# Substitutions in a helical minibinder against PC4

The binder covered a largely hydrophobic surface of the transcriptional coactivator p15 (PC4) from Roseivivax, spanning the face of a β-sheet and the helical segment beside it. The design had 81 residues in three helices. All structures and changes in binding described here were computed, and none was checked by measurement.

Target: MTTLAIISKGKDEEVRVTLEQFRGRQRIDVRTWFRGEDGKMHPTKQGCFIRPRHLPEFCAGLNKALHALSEKRRAW

Starting design: SDEIVRALINALASLNASSGESEIEIIKNAILLLKAFLKVVKELEKGASGEDAKMYKKLQKELKKNIKNLKKLVKELKKAQ

Predicted structure:
């Protein structure tokens, strides 16, 4: 498991983007992590796995979502 | 499909806390997310050949363009403050 990005959501929460090997195949995990009582970060149920073959569609969707958020807050 | 888009919207909402965050902070978080996917695609390209490698190279170009545009937007918004 390779952590490629950590994006803070607050004191005890973060979003991680990780590249994993699972049964000989690669997958991308985008997931919220939370700091537990032991001081260690643990993954939550909030997240998704992305197969590499779906990355073009996912990134296109991300661009559409960012554009829609920009339009809602103000006319760009 | 719709499931992927919905998960993405939830992730973006979680990153931005959907309320109260400044426009600049939302765009900075978007840049961080795009940079994360750029790193993912670069890692995948290392093990790819043929059509997969071409797809990853094209996706890298698109991600870099989007990052550049968003960085420019942040700079413009900071000047307007």
């Amino acid at each position: 498991m390779t952590t490629l990005a950590i994006i803070s959501k607050g004191k005890d929460e973060e979003v991680r983007v990780t590249l994993e090997q699972f049964r000989g195949r690669q997958r991308i995990d985008v997931r919220t992590w939370f700091r537990g009582e032991d001081g260690k970060m643990h993954p939550t149920k909030q997240g998704c796995f992305i197969r590499p073959r779906h990355l073009p569609e996912f990134c296109a969707g991300l661009n559409k979502a960012l554009h829609a958020l920009s339009e809602k807050r103000r006319a760009w | 499909s719709d499931e992927i888009v919905r998960a993405l919207i939830n992730a973006l909402a979680s990153l931005n806390a959907s309320s109260g965050e400044s426009e600049i902070e939302i765009i900075k978080n978007a840049i961080l997310l795009l940079k994360a996917f750029l790193k993912v695609v670069k890692e995948l390209e290392k093990g790819a050949s043929g059509e997969d490698a071409k797809m990853y190279k094209k996706l890298q170009k698109e991600l870099k363009k989007n990052i550049k545009n968003l960085k420019k937007l942040v700079k413009e918004l900071k000047k307007a403050q």

Each mutant was built on, and compared with, the best design at that point, called the working design. Substitutions always refer to the binder.

## L12->I/F37->M/V41->F

The mutant L12->I/F37->M/V41->F was predicted to bind worse. Binder L12 had lain against target L62, L66 and L69, F37 against V30, I50, L55, F58 and C59, and V41 had grazed L55. The mutant could not be placed reliably, so its contacts were unknown. Removing a well-surrounded aromatic ring may have been costly, but the three effects could not be separated.

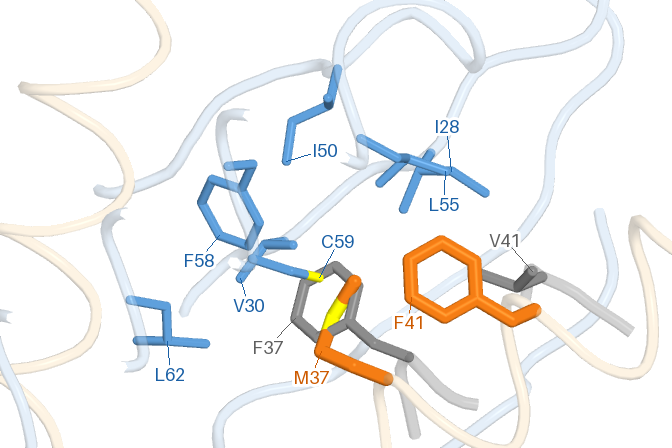
F37->M/V41->F near target V30, I50, L55 and F58, with old side chains in gray, new ones in orange and target residues in blue. Throughout, dashed lines are the polar contacts of just the one model drawn; the discussion ignores those that don't recur across predictions.

## L34->F

With L34->F, predicted binding was much stronger. In helix 2, leucine had reached only target L62, whereas phenylalanine also met C59 and N63, suggesting that the broad ring covered the target helix more fully. The pose shifted: binder L33 exchanged target I7 for V30, and the backbone of binder S14 formed a hydrogen bond with target K9. This mutant became the working design.

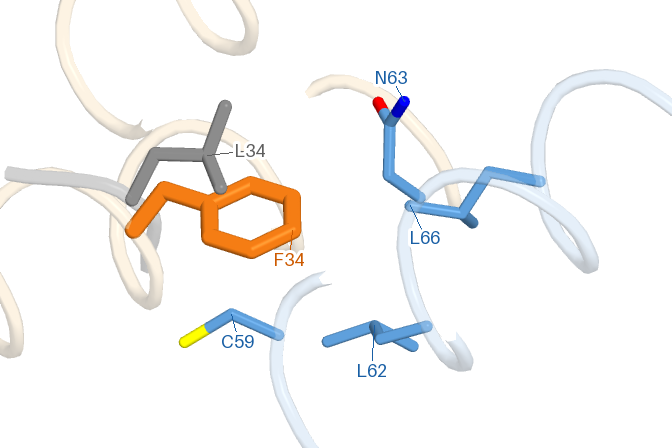
L34->F beside target C59, L62, N63 and L66.

## L33->V

L33->V made the design far less likely to bind, by the model. Leucine had reached V30 on the target sheet, while the shorter valine touched L62 instead. Helix 3 of the binder also lost contacts with target N63 and H67. Leucine's reach probably helped seat the binder, and it was retained.

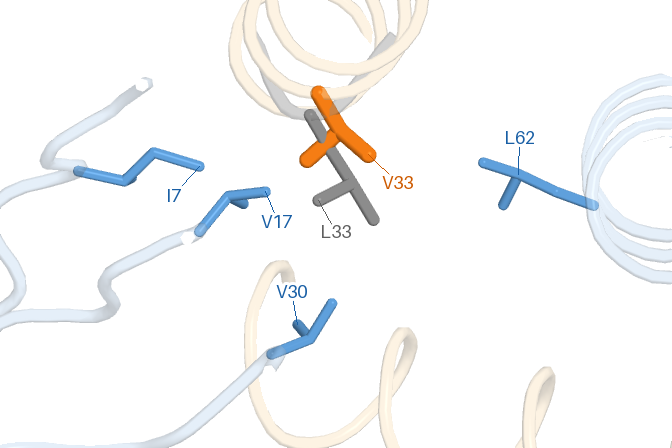
L33->V among target I7, V17, V30 and L62.

## E3->R/N10->D/L44->W

E3->R/N10->D/L44->W left predicted binding about the same. Binder W44 kept leucine's contacts with target L19 and P52, added I28 and L55, and hydrogen-bonded to Q26. D10 settled against target C48, but the charge reversal at position 3 removed a salt bridge to target R51. Gains and losses may have cancelled, and none of the substitutions was kept.

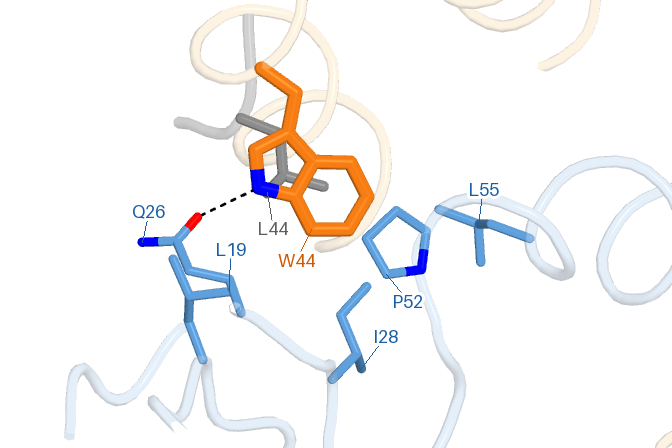
L44->W with target L19, Q26, I28, P52 and L55.

## L8->V

The L8->V mutant was predicted to bind better. Valine in helix 1 touched the same target residues as leucine: F58, G61 and L62. Elsewhere, binder L12 regained target L66, and binder N29 met target I7. The smaller side chain may have let the helix settle more comfortably. V8 entered the working design.

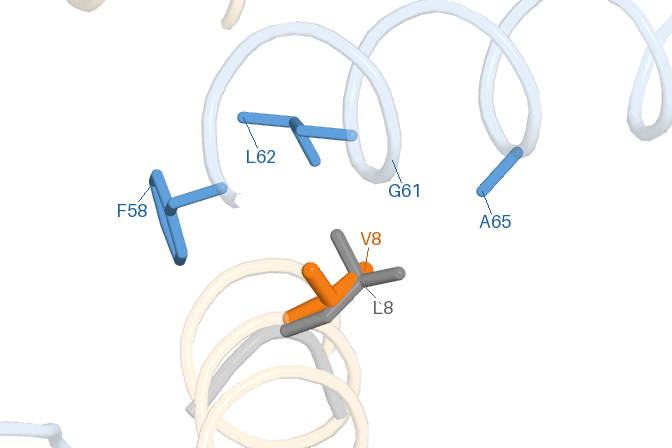
L8->V facing target F58, G61, L62 and A65.

## I4->N/S19->Y/K79->A

For I4->N/S19->Y/K79->A, predicted binding was weaker. Binder I4 had rested on target H54, E57 and F58, whereas asparagine made only a hydrogen bond to E57. Positions 19 and 79 had no stable target contact before or after. Reduced packing along helix 1 may have mattered in this combination, although no substitution was isolated. The mutant was discarded.

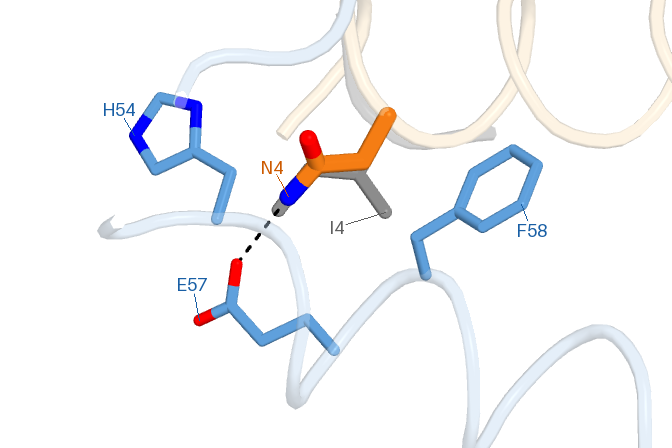
I4->N near target H54, E57 and F58.

## E23->D

E23->D made little difference to predicted binding. The binder's glutamate had contacted target L69, hydrogen-bonded to the backbone of S70 and formed a salt bridge with R73. The shorter aspartate only brushed L69 and R73, so these polar links apparently contributed little. E23 stayed.

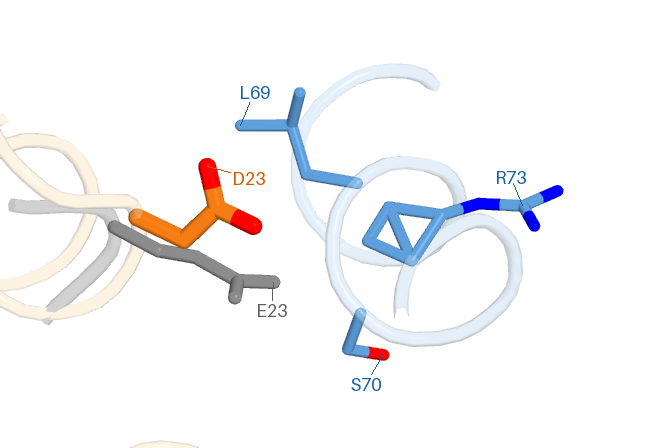
E23->D beside target L69, S70 and R73.

## A13->G/L32->F/L73->E

The A13->G/L32->F/L73->E mutant was less likely to bind, by the model, and was set aside. Binder F32 extended leucine's contact with target I7 to A5, I6 and V17. However, G13 loosened its contact with target Q46, and E73 largely gave up leucine's packing on target H67 and S70. A more flexible loop or a charge in place of a nonpolar contact could have outweighed the wider coverage of the sheet.

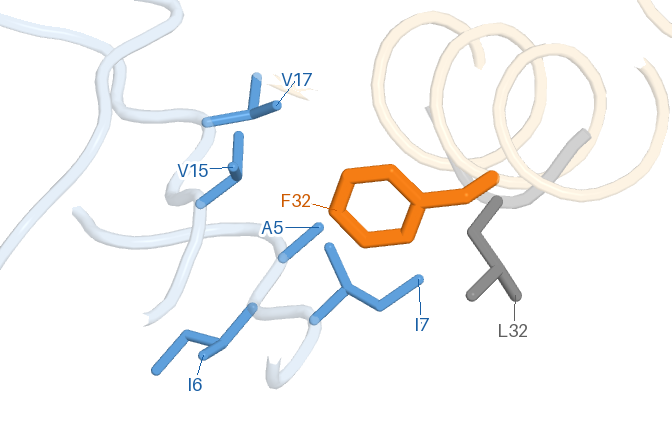
L32->F over target A5, I6, I7, V15 and V17.

## V8->Y

V8->Y was predicted to bind worse. Tyrosine kept target F58 but lost G61 and L62, and nearby binder residues I4, A7 and L12 also lost contacts. With valine ahead of both leucine and tyrosine, this site appeared to suit a compact side chain. V8 was retained.

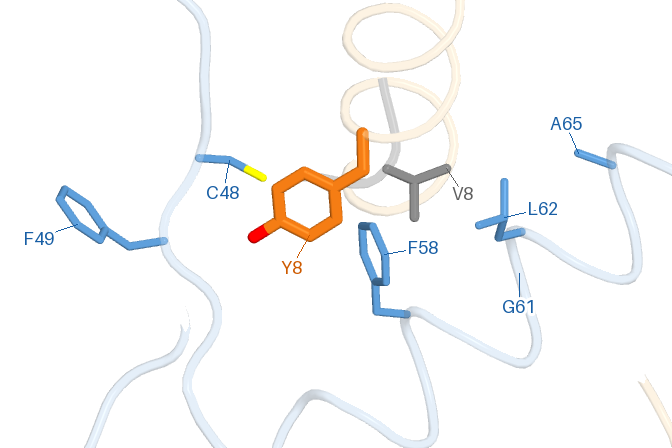
V8->Y near target F58, G61, L62 and A65.

## I4->N/A11->I/L15->T

With I4->N/A11->I/L15->T, the design was more likely to bind, by the model. Binder A11 had touched target F58, whereas isoleucine lay against V15, Q46 and G47, with its backbone hydrogen-bonded to K9. In the loop, T15 hydrogen-bonded to target E13, where leucine had lacked a steady partner.

Binder N4 now rested on target C48 and F58, and V5 moved onto F58, G61 and L62, suggesting that helix 1 had been repositioned. I4->N had also appeared in a mutant predicted to bind worse, so its own effect remained unclear. All three substitutions were carried forward.

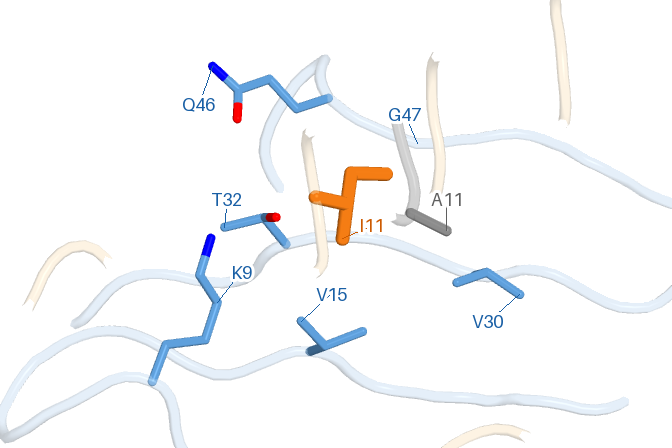
A11->I near target K9, V15, Q46 and G47, with the old binder laid onto the new pose.

## V5->F/I26->V/L70->S

Predicted binding weakened with V5->F/I26->V/L70->S. Binder F5 kept valine's partners, target F58, G61 and L62, and V26 still touched target L69. S70 lost leucine's packing on target L66 and H67, leaving only glancing contacts. Crowding in helix 1 or lost nonpolar surface in helix 3 could each have contributed. The working design was unchanged.

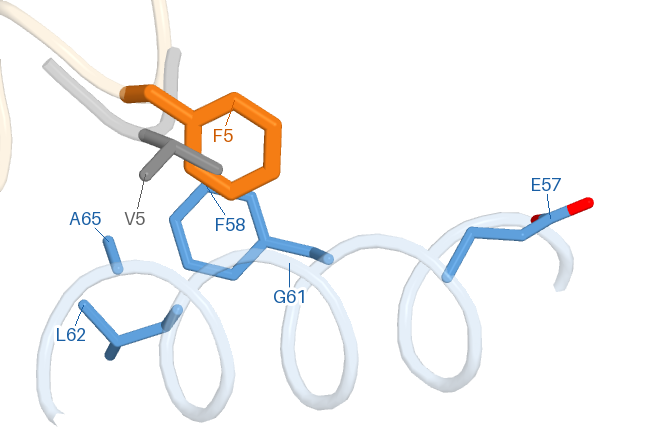
V5->F against target F58, G61 and L62.

## K58->R

The K58->R mutant was predicted to bind about as well as the working design. This helix 3 position stayed positively charged and had no lasting target contact with either residue. Lysine was kept.

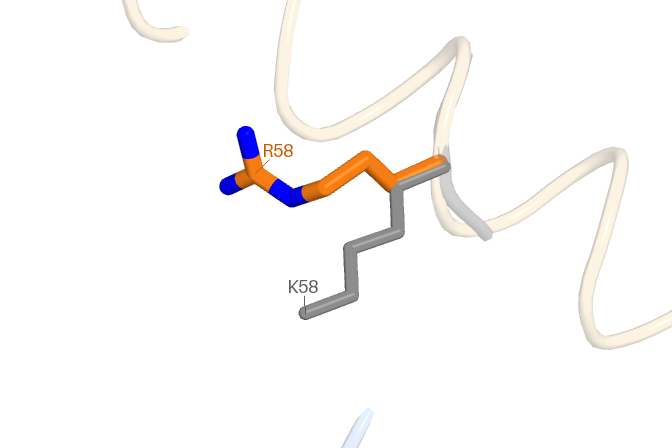
K58->R, with no target residue close enough to be drawn.

## E51->D

After E51->D, predicted binding was essentially unchanged. Neither acidic side chain engaged the target steadily from this part of helix 3, which probably explained the indifference. Glutamate remained.

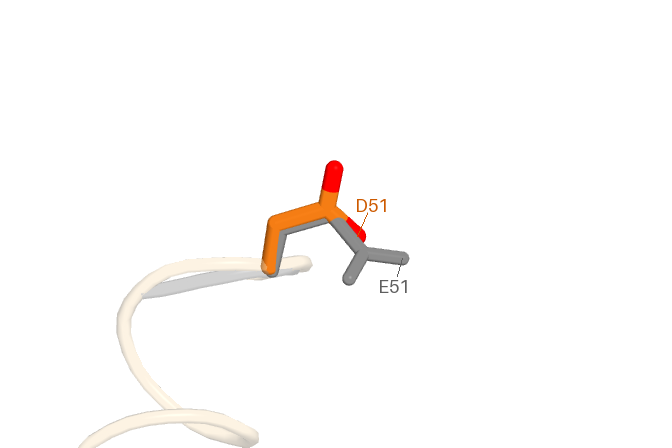
E51->D, with no target residue near enough to show.

## E43->I

E43->I left the design about as likely to bind, by the model. Glutamate had grazed target L19, and isoleucine only grazed L4 and L19. The position seemed too peripheral to profit from a nonpolar side chain, and the substitution was not adopted.

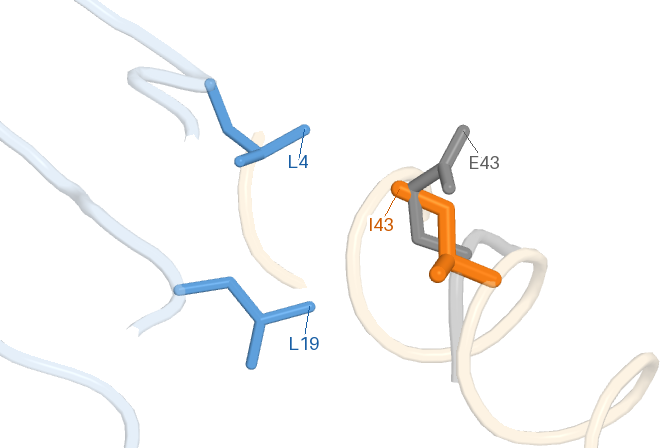
E43->I near target L4 and L19.

## N29->L

For N29->L, the model predicted similar binding. Asparagine had rested on target I7, while leucine lightly touched I7, S8 and K9. The hydrogen bond to K9 passed from binder A13 to S14. The added hydrophobicity apparently found no snug site, and N29 stayed.

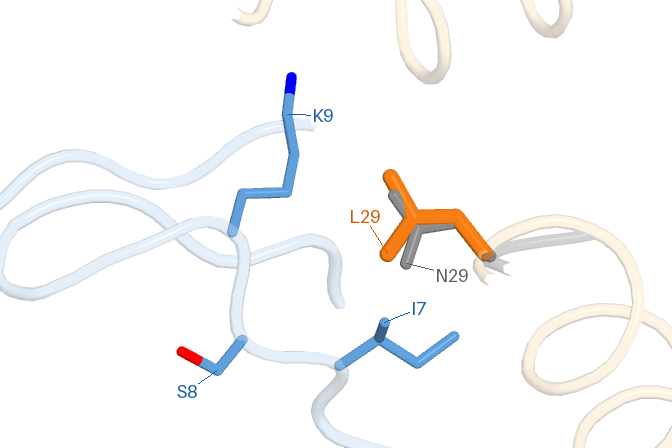
N29->L beside target I7, S8 and K9.

## E23->D/K39->R/E43->I

E23->D/K39->R/E43->I produced no clear change in predicted binding. Binder D23 kept target L69 but lost the salt bridge to R73. R39 hydrogen-bonded to the backbone of target L4, which lysine had only brushed, and I43 packed against the same residue. E23->D and E43->I had each been neutral alone, consistent with tolerant interface edges. The mutant was not kept.

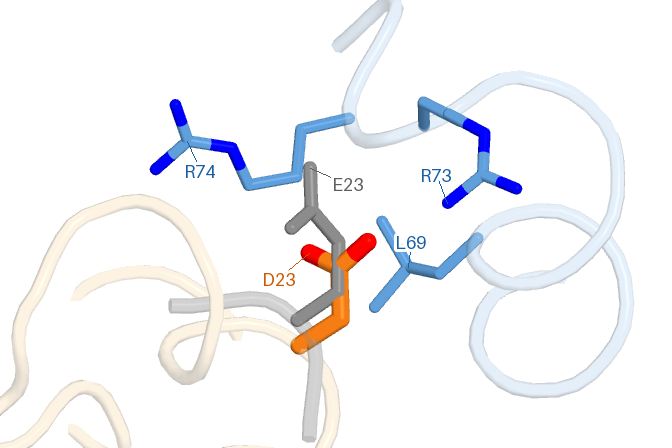
E23->D near target L69, R73 and R74.

## Final design

The best design carried I4->N/L8->V/A11->I/L15->T/L34->F and was predicted to bind far better than the starting design, with a confidently modelled interface.

Final design: SDENVRAVINILASTNASSGESEIEIIKNAILLFKAFLKVVKELEKGASGEDAKMYKKLQKELKKNIKNLKKLVKELKKAQ

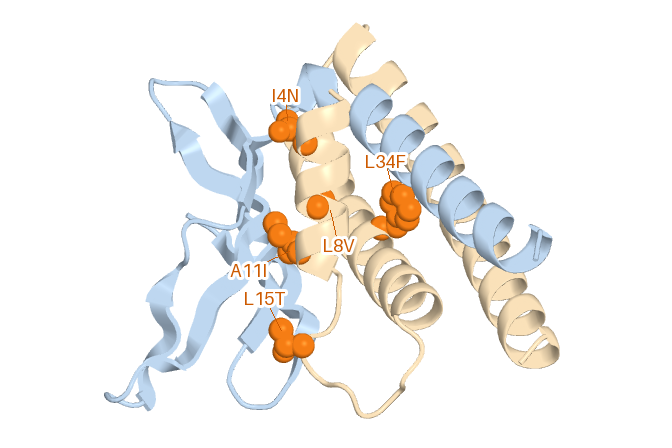
The final complex, with the target in pale blue, the binder in pale orange and side chains that differ from the start as orange spheres.

## What the predictions favored

The predictions favored a hydrophobic center on binder helix 2: an aromatic ring at position 34 against target C59, L62, N63 and L66, and leucine at 33 reaching target V30. Binder F37 bridged the target's sheet and helix, although it was never varied alone.

On helix 1, compact valines at 5 and 8 suited the surface around target F58, with direct evidence only for position 8. I11 and T15, favored as a group with N4, supplied packing and hydrogen bonds around target K9, E13 and V15. Positions 23, 29, 43, 51 and 58 of the binder tolerated the changes tried without predicted gain.

The predictions argued against shortening binder L33 or placing a bulky ring at position 8. Less directly, they discouraged enlarging V5 or replacing L70 and L73 of helix 3 with polar residues.